The starting design was a nanobody against a toxin from Gammaproteobacteria, and it sat with its CDRs across the target's helices and the neighbouring N-terminal strand.

Target: MSNYRLSPLAEEDLFKIISTTIESWGSAQAKVYAQTIDSALLKLAQYPDFGRERSDVYNGARSFPVEKHIVFYQVSDNGIDVARILHQRMDLSKHF

Starting nanobody: EVQLVESGGGVVQPGGSLRLSCAASGFSIGAGGMYWYRQAAGIERELIASIQILFPPEYVDSVKGRFTISRDNSENTMYLQMNSLRAEDTGLYYCAKSYRILILFRGPNPENLFVWGQGTLVTVSS

Predicted starting complex, target first:
Amino acid sequence: MSNYRLSPLAEEDLFKIISTTIESWGSAQAKVYAQTIDSALLKLAQYPDFGRERSDVYNGARSFPVEKHIVFYQVSDNGIDVARILHQRMDLSKHF
Amino acid sequence: EVQLVESGGGVVQPGGSLRLSCAASGFSIGAGGMYWYRQAAGIERELIASIQILFPPEYVDSVKGRFTISRDNSENTMYLQMNSLRAEDTGLYYCAKSYRILILFRGPNPENLFVWGQGTLVTVSS
Repeated sequence: MSNYRLSPLAEEDLFKIISTTIESWGSAQAKVYAQTIDSALLKLAQYPDFGRERSDVYNGARSFPVEKHIVFYQVSDNGIDVARILHQRMDLSKHF
Repeated sequence: EVQLVESGGGVVQPGGSLRLSCAASGFSIGAGGMYWYRQAAGIERELIASIQILFPPEYVDSVKGRFTISRDNSENTMYLQMNSLRAEDTGLYYCAKSYRILILFRGPNPENLFVWGQGTLVTVSS
């Protein structure tokens, strides 16, 4: 079965996203957003080539937008490894 | 590197209490889901408690009302308070961390989705 695995940094990214969403919009909206990200990551694990190639970021990188964020990941033997989940307006040079 | 170390197991009489600890390193305990599993001899590991951001703690029916899962983000440690212990609670208790955002408490959860501790033994006997 295809799987995604969050890196420790991607988990930190997600924690900040969830915390910020709770603070700004409440826990119900944060739950919906977390479920949206989870669903997108499961789809990427099934179809790892959906994301855009991003060798400009690091060798083997791919990116896929989810709402206000961009998932950066690489293909693995059984799905994908998620490197980062960054806001679409973040400066990538500071995070890679 | 991600690591989990359980402690607090021991021998206790029926009706007694124990508090298990799970010290985490290499990640923030508050960022995702944390879980307690137990394994009695000859049986598969059983998920008994979970604590995840956005959800209230969940418990298997056999421990509900007796066990309490909690975490202390400043110590990066998860706990399991076990009260009113019974002989059937005897087993090896593992803490676990998921690589996924969400884990269904009653769904299939392949063991390779988790990082596991070494386990701490709880023996309930007179």

Numbering is sequential along each chain, and residues belong to the binder unless marked as the target's. In CDR1, Ala31 rested on target Glu11 and Phe15. In CDR2, Ile53, Leu54 and Phe55 covered a patch formed by target Phe15, Ile18, Ala30 and Lys31. In CDR3, Lys97 made a salt bridge with target Glu11, Tyr99 and Arg100 lay along the strand, and Ile101 reached in among target Tyr4, Leu14, Ile37 and Asp38.

All structures and changes in binding here come from a prediction model's assessment of each variant, and none was measured.

With arginine in place of Tyr99, the modelled interaction got weaker. The tyrosine had leaned on target Arg5 while its backbone hydrogen-bonded to that of target Leu6. The variant could not be placed reliably, so repulsion between the two arginines is only a possible explanation. The starting design remained the current lead.

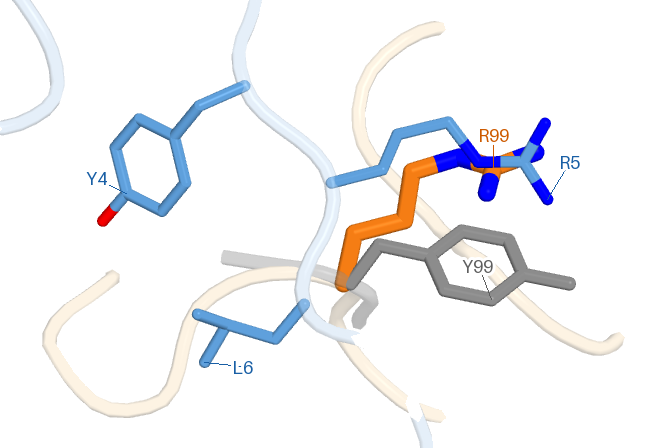
Arginine in place of Tyr99, overlaid on the earlier pose, with the old side chain gray, the new one orange and target Tyr4, Arg5 and Leu6 blue. These views use one predicted model apiece and draw its polar contacts as dashes; the text goes by what most predictions agree on, which may be fewer bonds.

Arginine in place of Gly30, in CDR1, strengthened the modelled interaction. Glycine had only grazed target Phe15, whereas arginine lay against that ring and formed a salt bridge with target Glu12. A long, positively tipped side chain probably suited this spot because it could serve both the aromatic and the acidic neighbour. This design became the current lead.

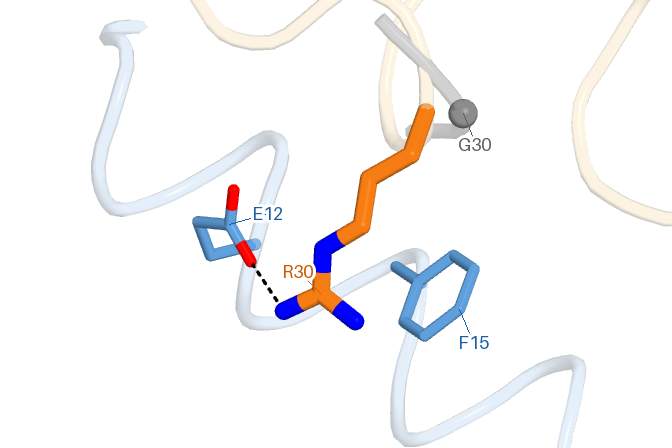
Arginine in place of Gly30, with target Glu12 and Phe15.

Valine in place of Arg30, together with methionine in place of Ala31, gave a weaker modelled interaction. Valine could not keep the salt bridge to target Glu12, and methionine may have crowded the spot where alanine met target Glu11, Glu12 and Phe15. With no trustworthy pose and both changes made at once, the cause stayed uncertain. Neither was kept.

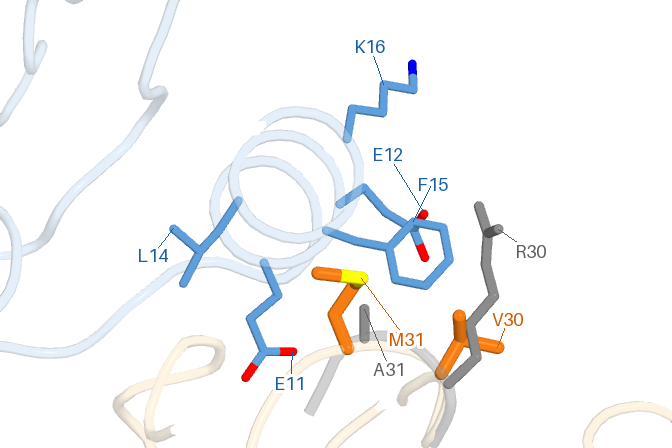
Valine in place of Arg30 and methionine in place of Ala31, overlaid on the earlier pose, with target Glu11, Glu12, Leu14, Phe15 and Lys16.

The next design put leucine in place of Gly32 and isoleucine in place of Pro57, and the modelled interaction got stronger. Leu32 settled against target Glu11, which glycine had hardly reached, while position 57 in CDR2 had no stable target contact before or after. Elsewhere, Leu54 traded target Phe15 for Ala30 and Lys31, and Arg100 gained a hydrogen bond to target Asn3. Added packing at 32 is a plausible reason, but removing the proline could also have altered CDR2. Both changes were carried into the current lead.

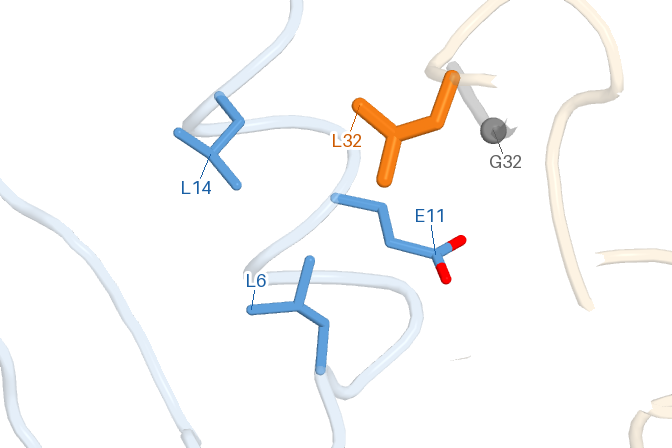
Leucine in place of Gly32, with target Leu6, Glu11 and Leu14.

Tyrosine in place of Phe105 weakened the modelled interaction and was dropped. Neither ring held a lasting contact with the target from this CDR3 position. Nearby Leu102 lost its packing against target Gln35 and Asp38, which hints at an indirect effect on the loop, though the contacts do not show how a hydroxyl would cause it.

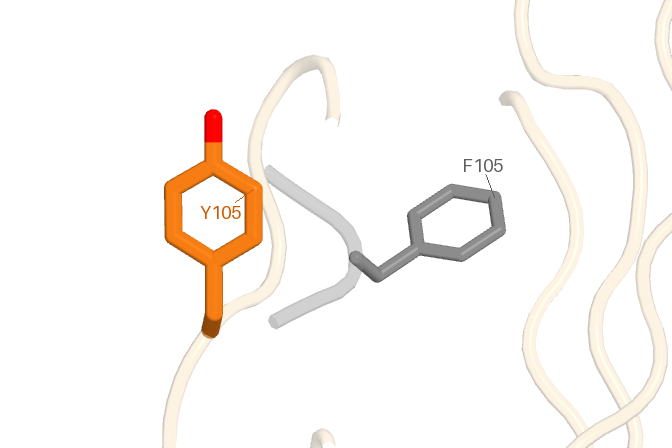
Tyrosine in place of Phe105, with the old binder overlaid on the new pose and no target residue near enough to draw.

When tyrosine went in place of Phe27, the modelled interaction was weaker than the current lead's. This CDR1 ring moved from target Pro8 to target Glu11, and Leu32 picked up target Phe15. Giving up a nonpolar ring-to-proline contact may have cost more than the new contacts returned, and phenylalanine stayed.

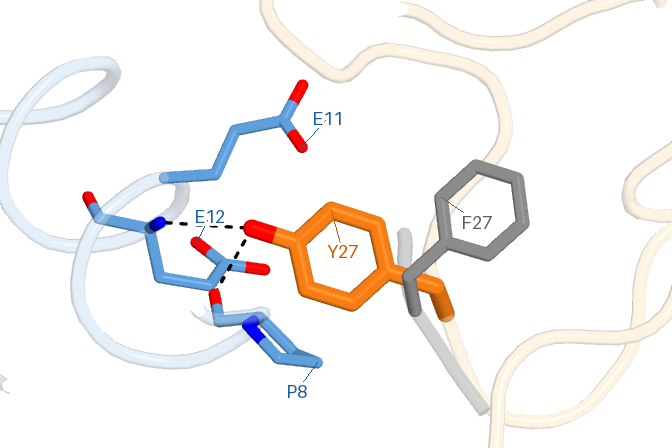
Tyrosine in place of Phe27, with target Pro8, Glu11 and Glu12.

Pairing leucine in place of Ala31 with tryptophan in place of Leu54 made the modelled interaction much weaker. Position 31 shifted from target Glu11 to Phe15. The tryptophan kept target Ile18 and Lys31, lost Ala30 and reached Ile22 and Ala34. Meanwhile, Arg30 lost its salt bridge to target Glu12, and Arg100 its hydrogen bond to target Tyr4. The extra bulk seems to have displaced useful polar contacts, although neither change can be singled out. Both were discarded.

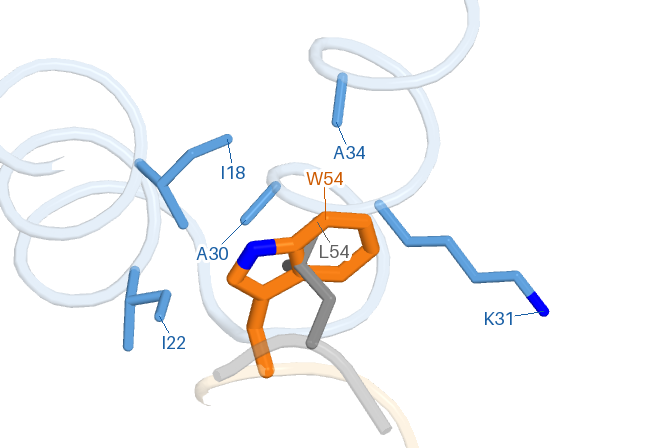
Tryptophan in place of Leu54, with target Ile18, Ile22, Ala30, Lys31 and Ala34.

Tryptophan in place of Arg100 left the modelled interaction far weaker. Arginine had hydrogen-bonded to target Asn3 and Tyr4 and formed a salt bridge with target Asp38. Tryptophan still lay against those strand residues and bonded to the backbone of target Tyr4, and Arg106 took over the salt bridge. However, Ile101 lost contact with target Ile37, so the rigid ring may have unsettled its neighbour. Arginine was retained.

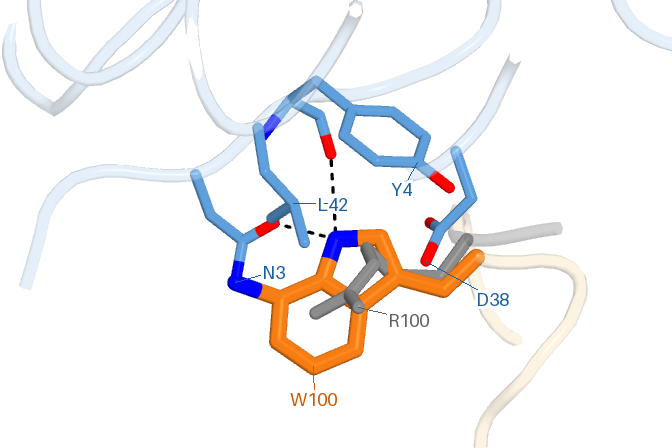
Tryptophan in place of Arg100, with target Asn3, Tyr4, Asp38 and Leu42.

A design with isoleucine in place of Ala31 and glycine in place of Arg100 had a weaker modelled interaction. Isoleucine added target Glu12 and Phe15 to the contact with Glu11, but glycine only skimmed target Tyr4 and Leu6, and Leu102 came away from target Gln35 and Asp38. Broader contact in CDR1 apparently did not offset the losses in CDR3, and the current lead stood.

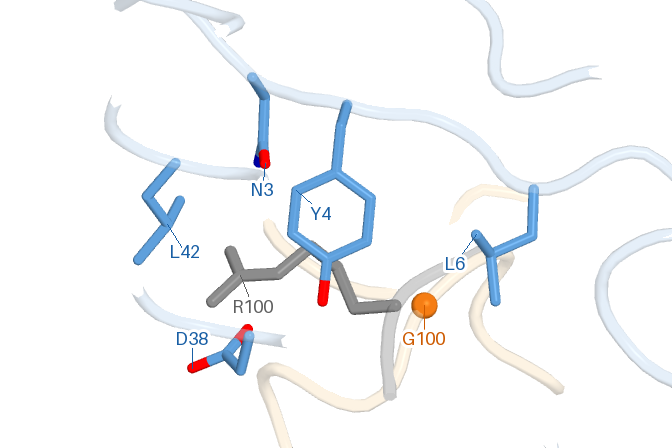
Glycine in place of Arg100, with target Asn3, Tyr4, Leu6, Asp38 and Leu42.

With leucine in place of Tyr99, the modelled interaction grew stronger. Local contacts do not explain this: leucine merely brushed target Tyr4, giving up the packing on target Arg5 and the backbone bond to target Leu6. Arg100 also lost a hydrogen bond to target Tyr4 and its salt bridge with target Asp38. The gains were in CDR2, where Ile53 reached target Ile22 and Leu54 reached target Ala34. Perhaps a looser hold on the strand let the nanobody sit better on the helices. This became the current lead.

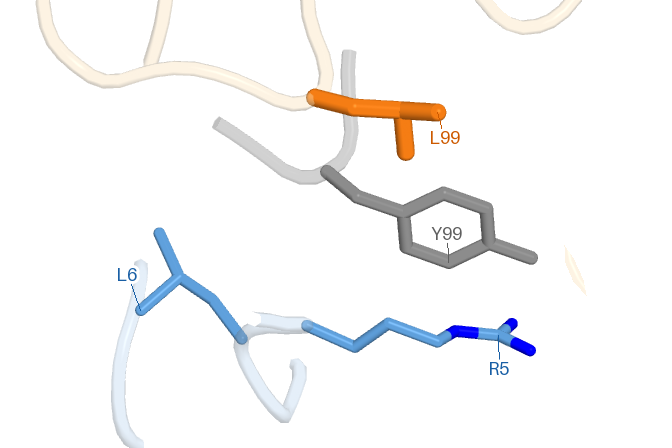
Leucine in place of Tyr99, with target Arg5 and Leu6.

On that background, leucine in place of Arg100 weakened the modelled interaction. It preserved the packing against target Tyr4 but lost the hydrogen bonds to target Asn3 and the Tyr4 backbone. This suggests that arginine's polar end was useful even without a salt bridge, and the change was not kept.

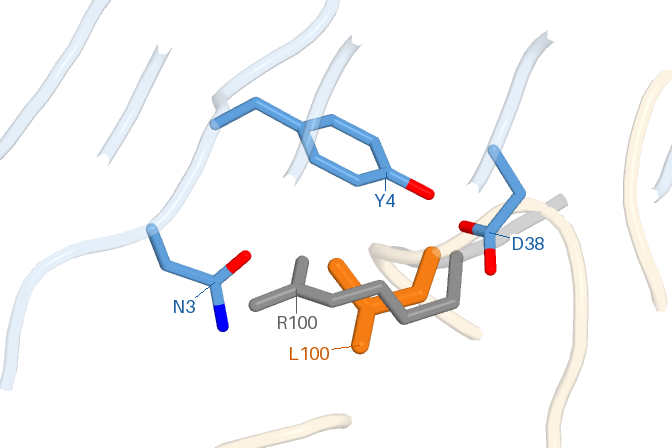
Leucine in place of Arg100, with target Asn3, Tyr4 and Asp38.

Arginine in place of Ser28 left the modelled interaction essentially unchanged. It made fuller contact with target Glu12 than serine had, but formed no salt bridge, possibly because Arg30 already engaged that acid. Leu54 also slipped off target Ala34. The current lead kept its serine.

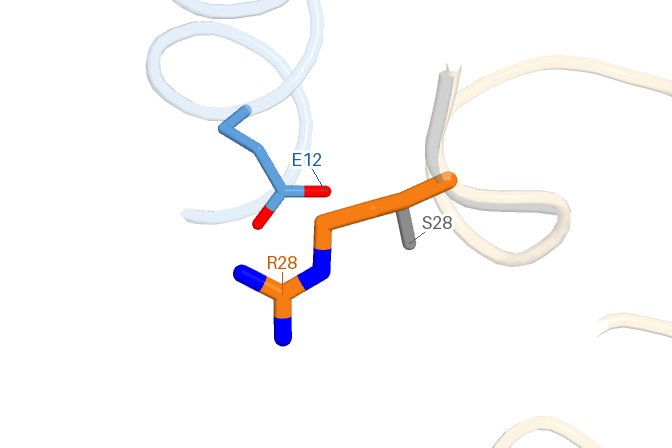
Arginine in place of Ser28, with target Glu12.

Lysine in place of Ala31 produced a much weaker modelled interaction. Where alanine had rested on target Glu11, lysine lay against target Phe15 and formed a salt bridge with target Glu12, while Arg30 lost its own bridge to that residue. The new charge thus appeared to compete for an existing partner, at a position that may also have had little room for a long side chain. Alanine stayed.

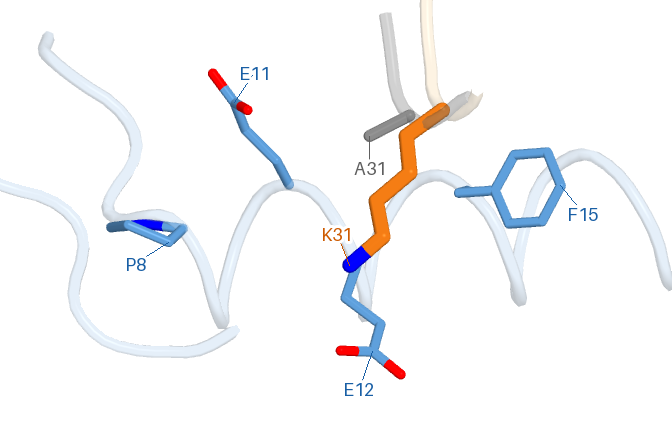
Lysine in place of Ala31, with target Pro8, Glu11, Glu12 and Phe15.

Putting threonine in place of Ile101 sharply weakened the modelled interaction. Threonine kept the backbone hydrogen bond to target Tyr4, added a further bond to that residue and still touched target Leu14. It no longer reached target Ile37 or Asp38, however, and CDR2 lost target Ile22 and Ala34. A small polar group was probably a poor filler for this largely hydrophobic recess, and the change was set aside.

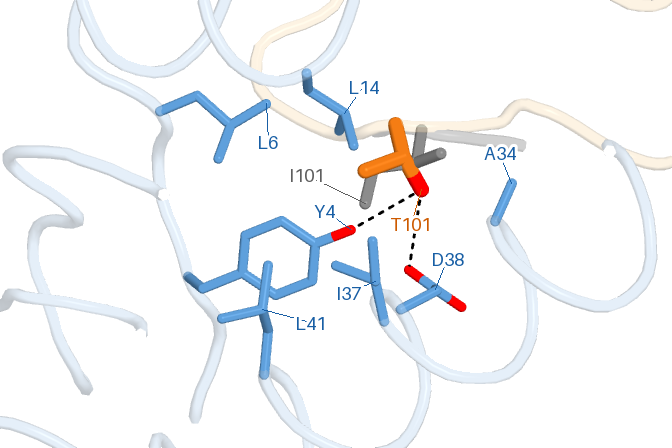
Threonine in place of Ile101, with target Tyr4, Leu6, Leu14, Ala34, Ile37, Asp38 and Leu41.

With methionine in place of Leu99 and leucine in place of Arg100, the modelled interaction became far weaker. Methionine restored the packing on target Arg5 and the backbone bond to target Leu6, while Leu100 lacked arginine's hydrogen bonds and Ile53 left target Ile22. Leu100 alone had done less harm, so methionine appears to have added to the loss. Neither was carried forward.

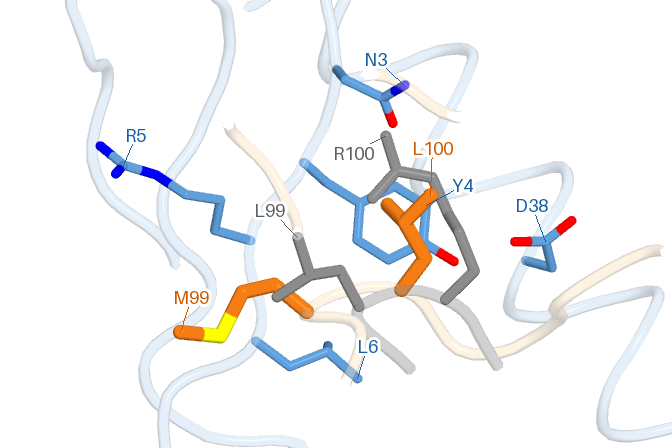
Methionine in place of Leu99 and leucine in place of Arg100, with target Asn3, Tyr4, Arg5, Leu6 and Asp38.

Phenylalanine in place of Leu99 made the modelled interaction weaker. It brought back the arrangement seen with tyrosine, including contact with target Arg5 and Leu6 and the salt bridge from Arg100 to target Asp38, while CDR2 let go of target Ile22 and Ala34. That fitted the idea of a trade between strand and helix contacts, and leucine was kept.

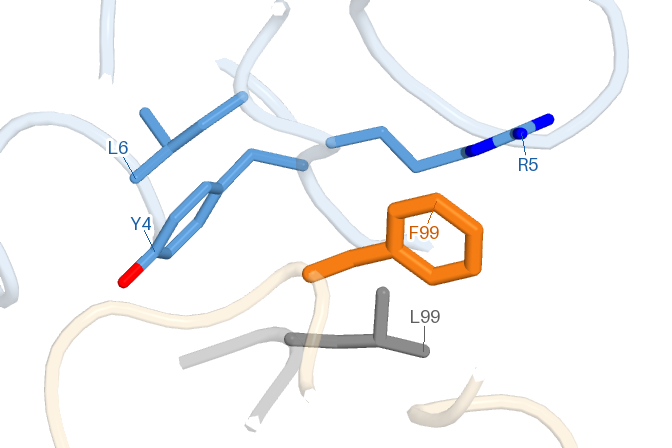
Phenylalanine in place of Leu99, with target Tyr4, Arg5 and Leu6.

Tyrosine in place of Phe27, combined with methionine in place of Ile101, greatly weakened the modelled interaction. Phe27 had only grazed target Glu11 in the current lead, whereas tyrosine lay against target Ser7, Pro8 and Glu11 and hydrogen-bonded to the backbone of target Leu6. Methionine kept isoleucine's contacts and added target Ala34. These local gains do not explain the result, though CDR2 again lost target Ile22 and Ala34. The share of each change was unclear, and both were dropped.

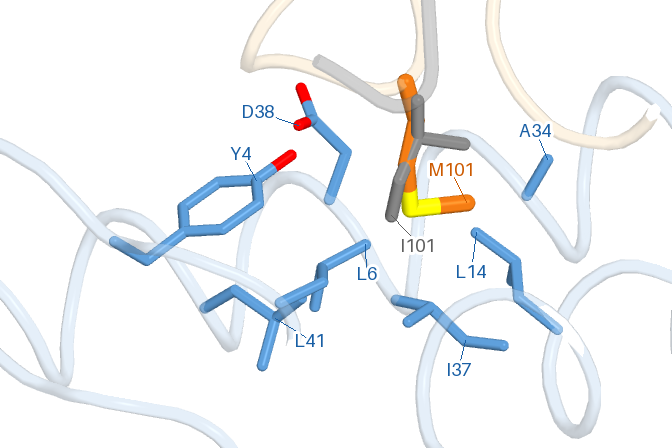
Methionine in place of Ile101, with target Tyr4, Leu6, Leu14, Ala34, Ile37, Asp38 and Leu41.

The best design overall carried arginine in place of Gly30, leucine in place of Gly32, isoleucine in place of Pro57 and leucine in place of Tyr99. Its interface was confidently predicted, and its modelled interaction was far stronger than the starting design's.

Final nanobody: EVQLVESGGGVVQPGGSLRLSCAASGFSIRALGMYWYRQAAGIERELIASIQILFPIEYVDSVKGRFTISRDNSENTMYLQMNSLRAEDTGLYYCAKSLRILILFRGPNPENLFVWGQGTLVTVSS

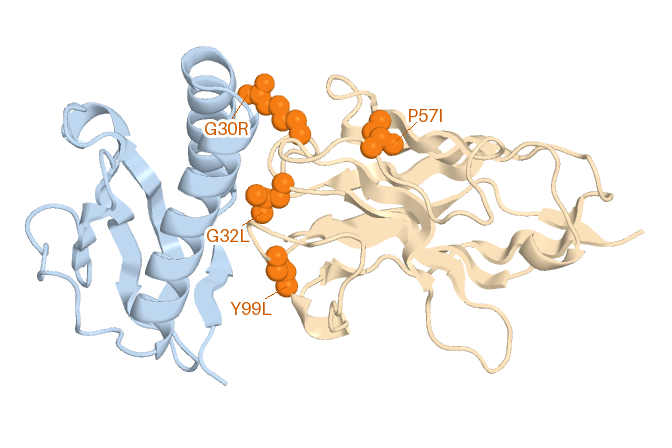
The final complex, with the target pale blue, the binder pale orange and the side chains that differ from the start as orange spheres.

Against this target, the predictions favored positive partners for the helix acids, with Arg30 on target Glu12 and Lys97 on target Glu11. They preferred a small alanine at 31, and supported Leu32 as a pair with Ile57. Hydrophobic Ile53, Leu54 and Phe55 covered the helical face, with Leu102 on target Ala34, Gln35 and Asp38. Along the strand, the favored residues were leucine at 99, which went with fuller CDR2 packing, a hydrogen-bonding arginine at 100 and a branched, nonpolar isoleucine at 101.

The predictions argued against bulk or a competing charge at 31, aromatic or long side chains at 99, replacing the arginine at 100, a small polar residue at 101 and added hydroxyls on Phe27 or Phe105. Extra contacts at a changed position were a poor guide, especially when they came at the expense of the Arg30 salt bridge or CDR2's reach to target Ile22 and Ala34.